# Side-chain changes in a minibinder for alpha-ribazole phosphatase

The binder covers a surface of alpha-ribazole phosphatase from Bacteroidia that is built mostly from helices and loops, with aromatic side chains lying among charged and polar groups. All structures described here are computer models of the complex, and all binding outcomes are predictions, not measurements.

Target sequence: MKLYLVRHTRVDMPSGICYGQTDVPLAASFETESESVRSRLSKIQFDAVFCSPLSRCIKLGSFLAYQFQLDDRLKELNFGEWEGRTWDTIFESETGQKWFGDYLNEACPNGESYQQMLYRVENFIADLPETDGNILVITHAGVIRAFRVLLKNWPVKKAFDKPVAYGQITIIEKR

Starting binder, 63 residues: MGKIRLHFGKNKVSMYEGDKLLAIITFNEKTGKLKLTLKSKRPLTEKEKEILINAAQARYFMS

The two are predicted to dock like this:
């Protein structure tokens, strides 16, 4: 099968605010960015479409006019108690210091480690229908990197060297 | 020997020792790439470099 992984469009948030699973508004460029995504997908037929339930992904899926299934496993990293705080203040905390030293294994307070996110994305992949066709997944940058780790067997540090731009379509072949 | 502090901007994370700017990582929204630039003659330790890289990755790559 071919997986088409789409990152949502730009958000409109104050600089330096932490968010992951908090719903945030989209930037004014939403229609222009979404039209570009629609144009790049317009000739592709999908056997299934999955979408993160976060509003920034749902709005893109609705703009593209697909019938899509919501899946909680496609949400961005859960930053827990840090959601809505500035990254500056998070770094000043002892839990923030530990996490910035090892975000793979350290969980955010009442949130996730990156390893826990890898686990839920792995379970999503395991539940995918068996098909030789195309599957669309509308999700977030951290999740797309998790797909690269899991399906390309890259170390996490290496997977972060490859960019994931807003509205980018990443194609991964799964056997 | 000052306290290490980070400041998270729109497309930039800045690392300070006290009030002295040591380094920045810039994020290019169009390419999605990070670029580390030293701003002081004091080199970063490996731990400081790792923290700055991890902070920029968290800020710009997990959203």
């Amino acid at each position: 099968m071919k997986l088409y992984l789409v990152r949502h469009t730009r958000v409109d948030m104050p600089s330096g605010i932490c968010y992951g699973q908090t719903d945030v508004p989209l930037a004014a460029s939403f229609e222009t960015e979404s039209e570009s995504v629609r144009s790049r997908l317009s000739k592709i037929q999908f056997d299934a479409v999955f979408c993160s339930p976060l509003s920034r992904c749902i709005k893109l899926g609705s703009f593209l006019a697909y019938q899509f299934q919501l899946d909680d496993r496609l949400k961005e990293l859960n930053f827990g108690e840090w959601e809505g705080r500035t990254w500056d203040t998070i770094f000043e905390s002892e839990t923030g210091q530990k996490w910035f030293g090892d975000y793979l294994n350290e969980a955010c307070p009442n949130g996730e480690s990156y390893q826990q996110m890898l686990y839920r994305v792995e379970n999503f992949i395991a539940d995918l229908p068996e098909t030789d066709g195309n599957i669309l997944v509308i999700t977030h940058a951290g999740v797309i990197r998790a797909f690269r780790v899991l399906l390309k067997n890259w170390p996490v540090k290496k997977a972060f060297d490859k960019p994931v731009a807003y509205g980018q379509i990443t194609i991964i072949e799964k056997r | 020997m000052g306290k290490i502090r980070l400041h998270f901007g729109k497309n930039k994370v800045s690392m300070y020792e006290g009030d002295k700017l040591l380094a920045i990582i810039t994020f290019n929204e169009k390419t999605g790439k990070l670029k580390l630039t030293l701003k002081s003659k004091r080199p970063l330790t490996e731990k400081e470099k790792e923290i700055l890289i991890n902070a920029a990755q968290a800020r710009y790559f997990m959203s």

The binder's first strand lies against target W87, D88, F91 and F100. Its helix runs past target W99, F100, Y103 and F160, and its C-terminal tail reaches target R7, Y19 and E76. Each mutant changes one binder residue and is compared with the baseline, the best design up to that point, which is initially the starting binder.

## E50->Q

Predicted binding affinity following E50->Q turns out essentially unchanged. In the binder helix, E50 forms a salt bridge with target K157, whereas the neutral glutamine finds no lasting partner. The ion pair appears to add little, as is common when water competes for both charges. The mutation is not kept.

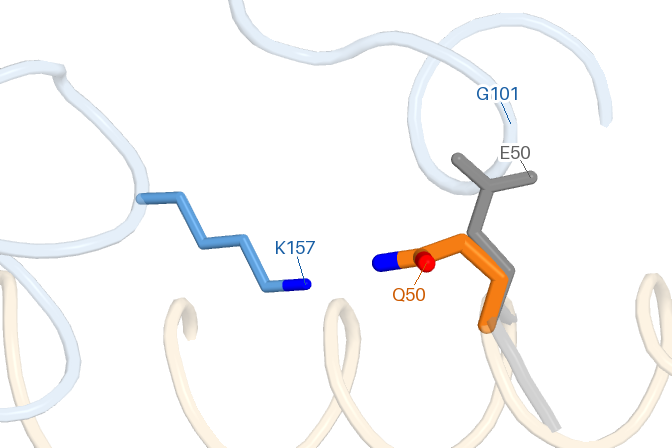
E50->Q is shown with target G101 and K157, with the old side chain in gray, the new one in orange and target residues in blue. Dashes in these pictures mark polar contacts in a single prediction; some don't hold up in repeat predictions, and the text doesn't count them.

## K10->E

Scored against the target, mutant K10->E shows no real change in predicted affinity. This binder loop residue hydrogen-bonds to target S15 through its backbone both before and after. A main-chain contact can survive a reversal of side-chain charge, which probably explains the tolerance. The baseline retains K10.

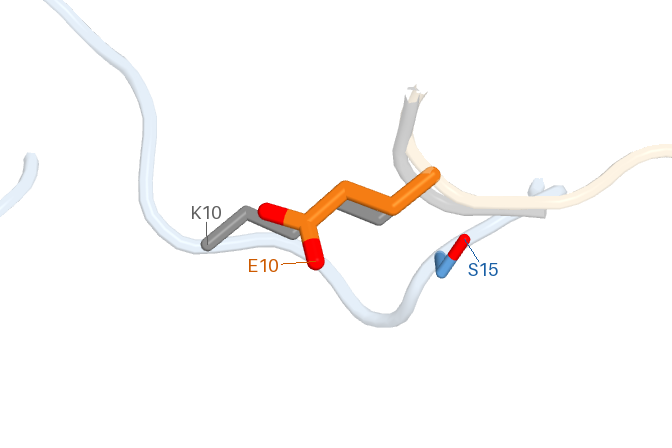
K10->E is shown with target S15.

## E29->D

Under E29->D, interaction with the target is expected to be largely unaffected. The shorter acid preserves the salt bridge from this binder loop to target R10 and adds a backbone hydrogen bond to the same arginine. Either acid seems able to reach its partner, and E29 stays.

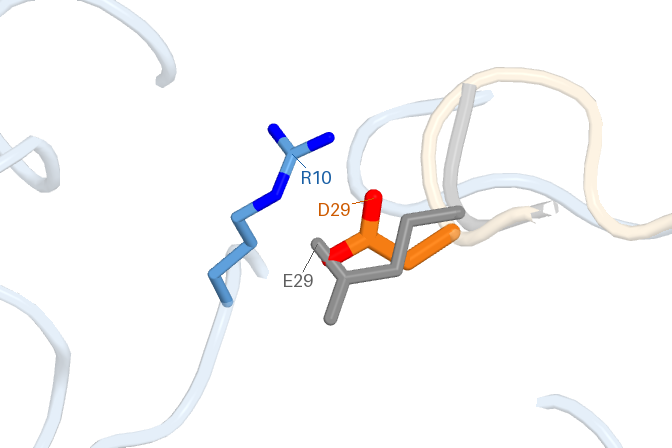
E29->D is shown with target R10.

## M62->A

With M62->A, modelled binding holds steady versus the baseline. Methionine in the binder tail nestles among target F79, Y103, Y114 and F160, while alanine only grazes F79. Binder S63 also loses its backbone hydrogen bond to target E76. The contacts do not explain why these losses cost so little. Methionine is retained.

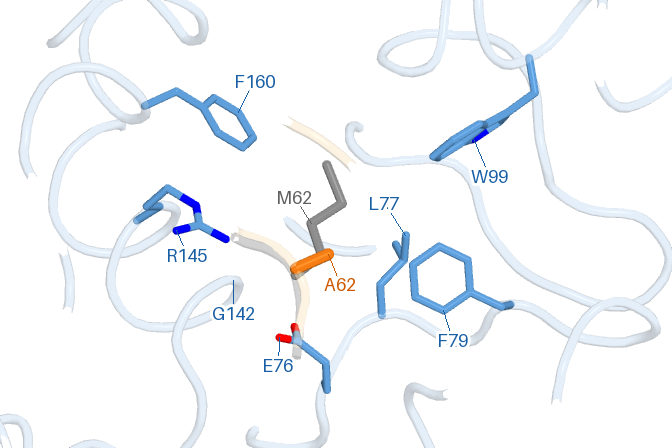
M62->A is shown with target E76, L77, F79, W99, G142, R145 and F160.

## S63->Q

Following S63->Q, the binder is predicted to bind the target more strongly. The terminal serine hydrogen-bonds to target R7, E76 and A141, largely through its backbone, and touches Y19. Glutamine keeps the backbone bond to R7 and the Y19 contact but gives up the other bonds. It instead hydrogen-bonds to the backbone of target Y19 and rests against W87, while binder M62 gains contact with target W99.

The longer side chain plausibly helps by carrying an amide out to the main chain of the target loop. This mutant becomes the baseline.

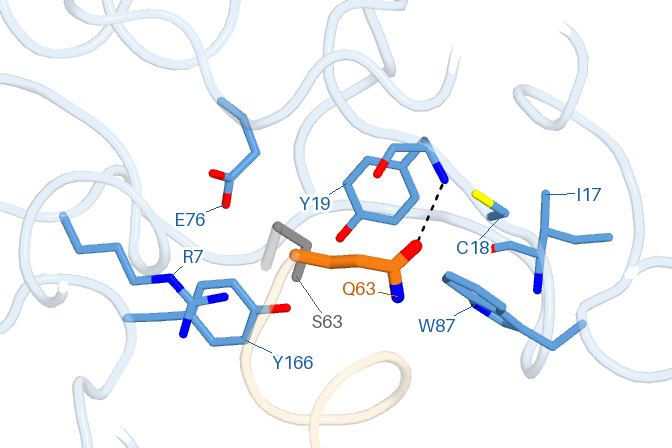
S63->Q is shown with target R7, I17, C18, Y19, E76, W87 and Y166.

## M62->F

Predicted affinity following M62->F turns out lower. Phenylalanine keeps the methionine's contacts with target W99, Y103, Y114 and F160 and adds L77, F79 and G142. Elsewhere, however, binder I51 leaves target F100, and binder N54 and R59 lose their hydrogen bonds to target K157 and S15, respectively. The rigid ring may fit only by shifting the binder helix. The mutation is dropped.

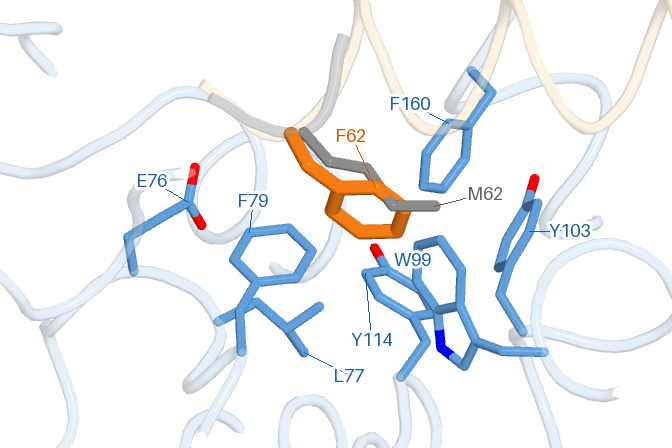
M62->F is shown with target E76, L77, F79, W99, Y103, Y114 and F160.

## F8->L

Mutant F8->L registers about the same computed affinity as the baseline. On the binder's first strand, leucine still lies against target W87 and D88 and keeps the backbone hydrogen bond to D88, but it no longer reaches F100. An aromatic ring thus seems unnecessary when another hydrophobic side chain covers W87. F8 remains in place.

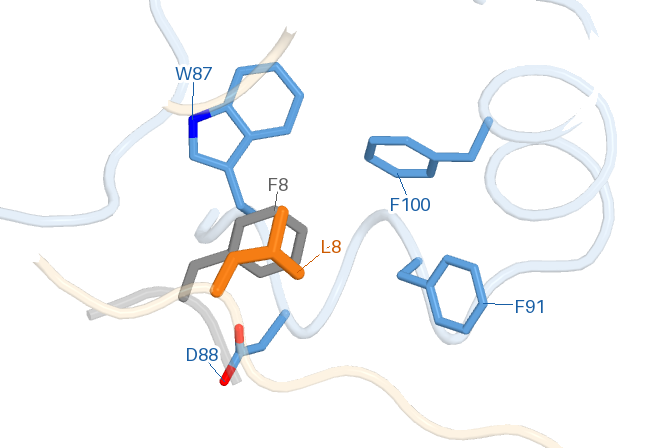
F8->L is shown with target W87, D88, F91 and F100.

## N54->G

Under N54->G, interaction with the target is predicted to be disfavored. From the binder helix, asparagine hydrogen-bonds to target K157 and the backbone of F100, and sits against Y103. Glycine merely brushes F100 and Y103. New contacts from binder A58 to target F100 and from binder Q63 to target I17 do not make up the difference. The likely costs are the missing amide and glycine's poor helix propensity, so N54 stays.

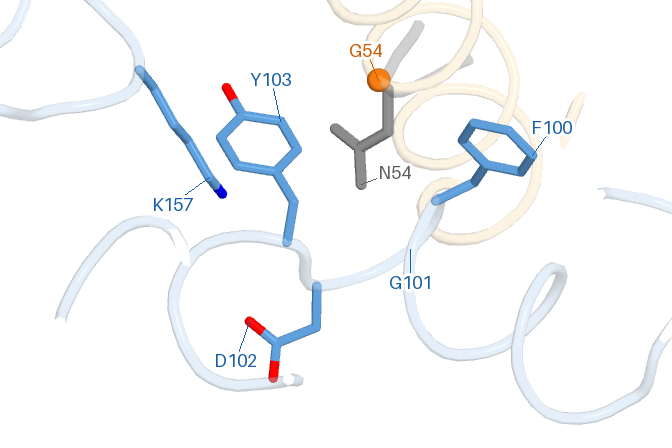
N54->G is shown with target F100, G101, D102, Y103 and K157.

## L6->W

With L6->W, modelled binding deteriorates sharply versus the baseline. Leucine on the binder's first strand rests against target F91, and tryptophan touches both F91 and Q97. Binder F8 gains contact with target F91, while target F100 gains binder A58 and loses binder I51. These modest changes do not account for so large a drop, although the bulky indole may disturb how the strand and helix sit together. Leucine is kept.

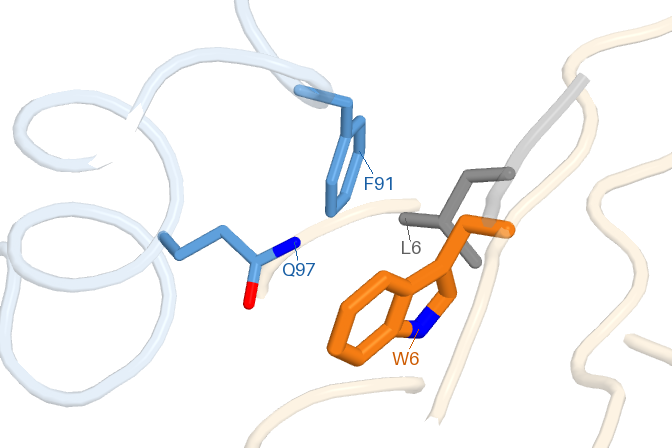
L6->W is shown with target F91 and Q97.

## M62->Y

Following M62->Y, the binder is expected to bind more weakly. Tyrosine keeps target Y114 but trades W99, Y103 and F160 for E76, L77, F79, M117 and G142. Along the binder helix, I51, N54 and A58 lose their respective contacts with target F100, K157 and W87, though binder F61 gains target Y114. As with phenylalanine, a ring here seems to unsettle the helix. The baseline is unchanged.

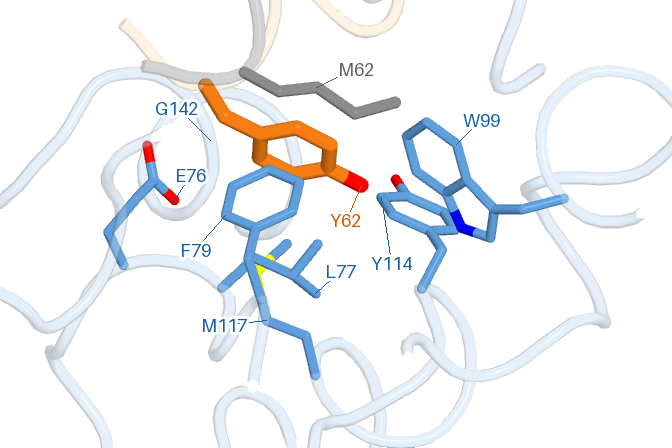
M62->Y is shown with target E76, L77, F79, W99, Y114, M117 and G142.

## R59->K

Computed affinity following R59->K turns out about the same. Arginine, late in the binder helix, hydrogen-bonds to target S15 and touches G16 and W87. Lysine retains only the W87 contact, which suggests that the reach to S15 and G16 contributes little. The mutation is not carried forward.

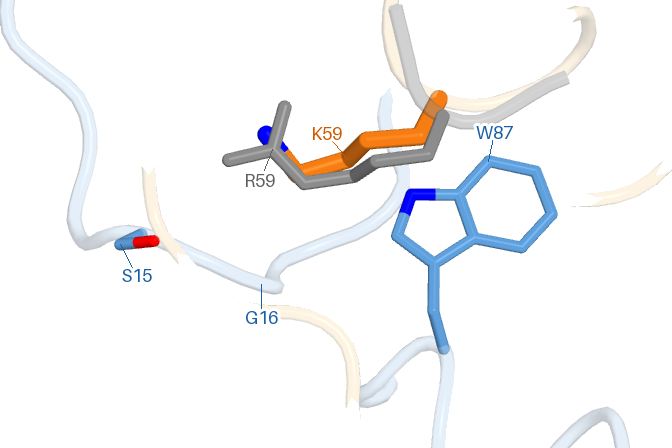
R59->K is shown with target S15, G16 and W87.

## Q63->I

Against the target, mutant Q63->I shows a loss in predicted affinity. Isoleucine keeps the backbone bond to target R7 and the contact with Y19, and it touches F79 in place of W87. Binder A58 also parts from target W87. A hydrocarbon side chain cannot hydrogen-bond to the backbone of target Y19, and the new hydrophobic contact appears to be a poor substitute. Q63 stays.

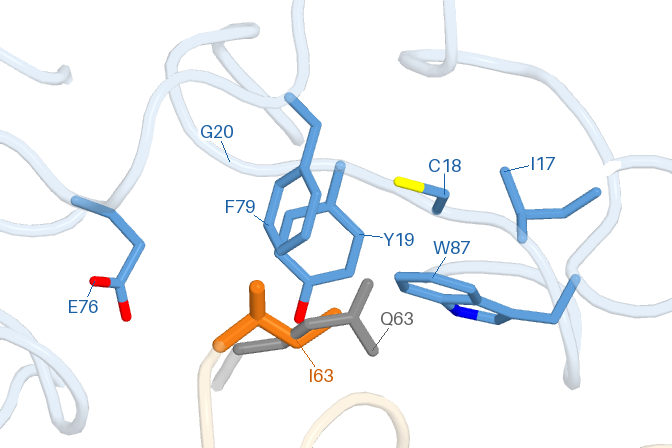
Q63->I is shown with target I17, C18, Y19, G20, E76, F79 and W87.

## R59->N

Under R59->N, interaction with the target is predicted to be favored. Asparagine gives up target S15 and G16 but stays against W87 and now hydrogen-bonds to it. Binder Q63 leaves target W87 and adds hydrogen bonds to the backbone of target I17 and G20. Binder F61 forms a main-chain bond with target G142, while binder N54 loses its bond to target K157.

Lysine also lost S15 and G16 but gave no predicted gain, so the benefit probably comes from the short amide's bond to W87 and the resettled tail. The new baseline carries S63->Q + R59->N.

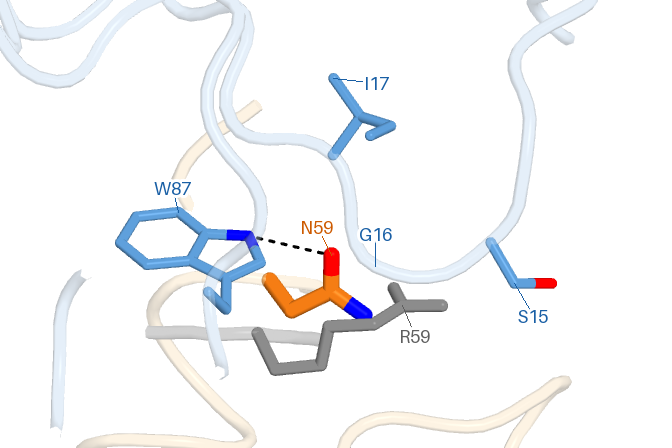
R59->N is shown with target S15, G16, I17 and W87.

## M62->L

With M62->L, predicted binding stays level with the baseline. Leucine keeps target W99 and F160 and exchanges F79 and Y103 for Y114. Taken with the alanine, phenylalanine and tyrosine mutants, this suggests that the site accepts aliphatic side chains of different sizes more readily than aromatic rings. M62 is retained.

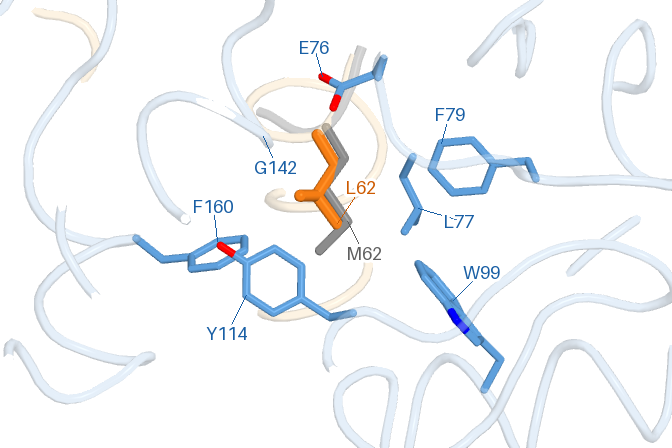
M62->L is shown with target E76, L77, F79, W99, Y114, G142 and F160.

## A58->K

Following A58->K, the binder is predicted to bind much more weakly. Alanine in the binder helix sits against target W87 and W99, whereas lysine leaves W87 and lies along W99, F100 and Y103. Binder I51 loses target F100, and binder N54 and Q57 lose their contact and hydrogen bond, respectively, with target Y103. Binder Q57, F61 and M62 pick up target D161, P163 and L77.

A long, charged side chain among these aromatic rings probably displaces the helix and is costly to strip of water. The mutation is discarded.

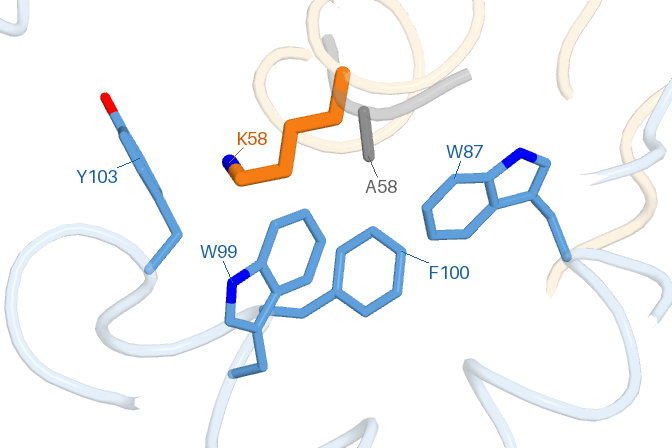
A58->K is shown with target W87, W99, F100 and Y103.

## Q63->G

Modelled affinity following Q63->G turns out lower. Glycine bonds through its backbone to target H8 and E76, but glutamine's hydrogen bonds to the main chain of I17, Y19 and G20 disappear, as does its contact with Y19. Binder E29 also loses its salt bridge to target R10, and binder F61 its bond to target G142. Like isoleucine, glycine points to the glutamine amide as a likely anchor for the tail. Q63 is kept.

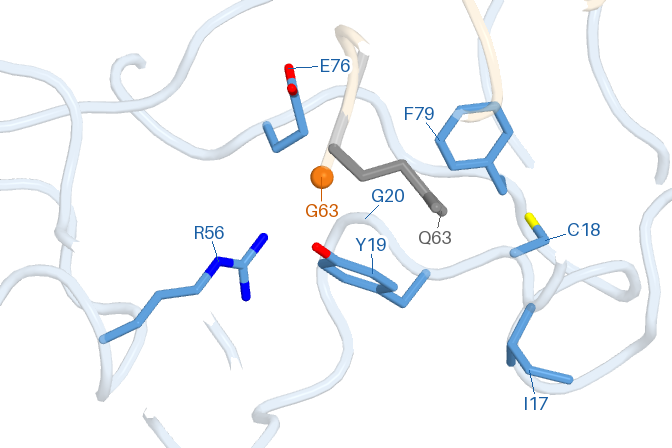
Q63->G is shown with target I17, C18, Y19, G20, R56, E76 and F79.

## G32->L

Mutant G32->L scores with no appreciable change in predicted affinity. Glycine in the binder's fourth strand only skims target P163, while leucine lies against P163 and A165. Binder F61 loses its main-chain bond to target G142. The changes may offset each other, or both may be minor. G32 remains.

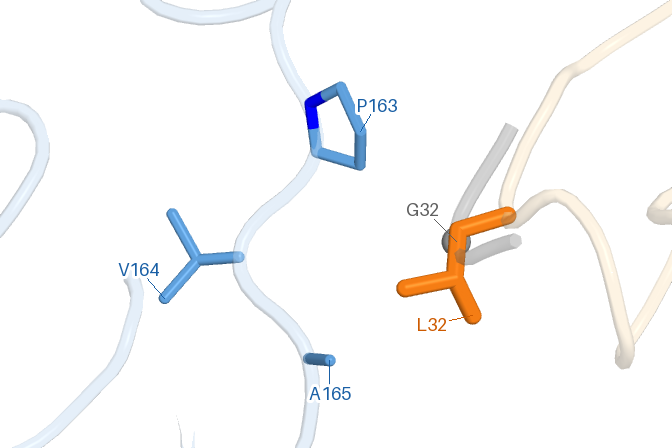
G32->L is shown with target P163, V164 and A165.

## Q57->H

Under Q57->H, interaction with the target is expected to be favored. Glutamine in the binder helix hydrogen-bonds to target Y103 and touches F160. Histidine preserves both interactions and also lies against Y103. Its flat, polar ring plausibly suits this site by adding aromatic contact without sacrificing the hydrogen bond. The mutation joins the baseline.

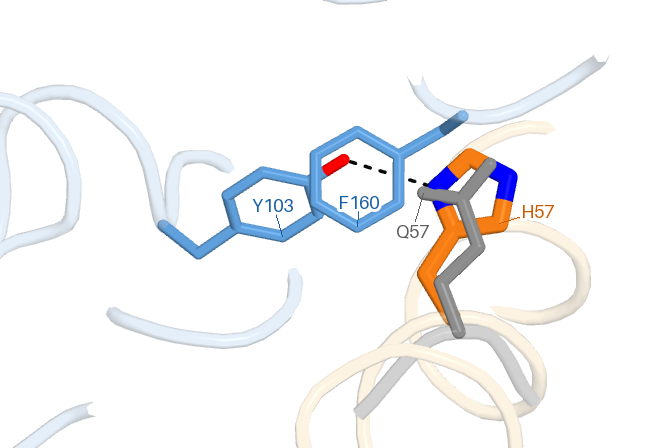
Q57->H is shown with target Y103 and F160.

## The final design

The best design carries S63->Q + R59->N + Q57->H. It is predicted to bind far better than the starting binder, and its interface is modelled with confidence.

Final sequence: MGKIRLHFGKNKVSMYEGDKLLAIITFNEKTGKLKLTLKSKRPLTEKEKEILINAAHANYFMQ

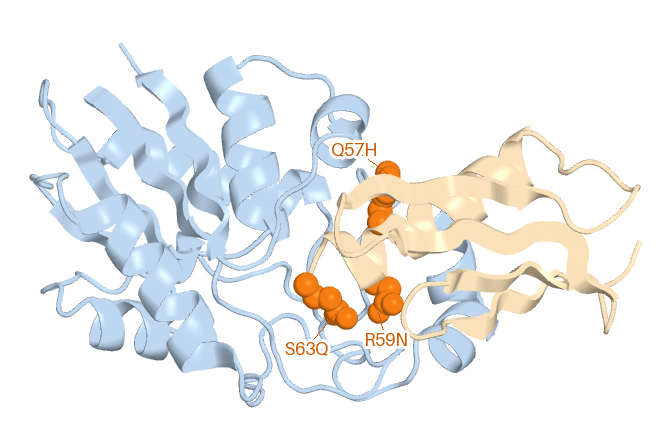
The whole final complex is shown with the target in pale blue, the binder in pale orange and the side chains that differ from the start as orange spheres.

## What the target wants from a binder

The predictions favor polar side chains that fit closely against the target's aromatic residues and exposed backbone. On the binder helix, these are histidine at 57 against target Y103 and F160, asparagine at 59 bonded to target W87, and asparagine at 54 bonded to the backbone of target F100. At binder position 63, glutamine reaches the main chain of target I17, Y19 and G20 and is preferred to serine, isoleucine or glycine.

The hydrophobic contacts appear to need restraint in size. The models favor alanine at binder position 58 against target W87 and W99, and leucine at 6 against target F91. Position 8 accepts phenylalanine or leucine, and position 62 accepts methionine, leucine or alanine. Binder I4, H7, I51, A55 and F61 also line the interface, but their preferences are untested. The mutations tried at binder positions 10, 29, 32 and 50 make little predicted difference.

The predictions argue most strongly against tryptophan at binder position 6 and lysine at 58, and also against aromatic rings at 62 and glycine at 54. Touching more of the target does not by itself improve predicted binding, particularly when the added bulk comes with lost contacts along the binder helix.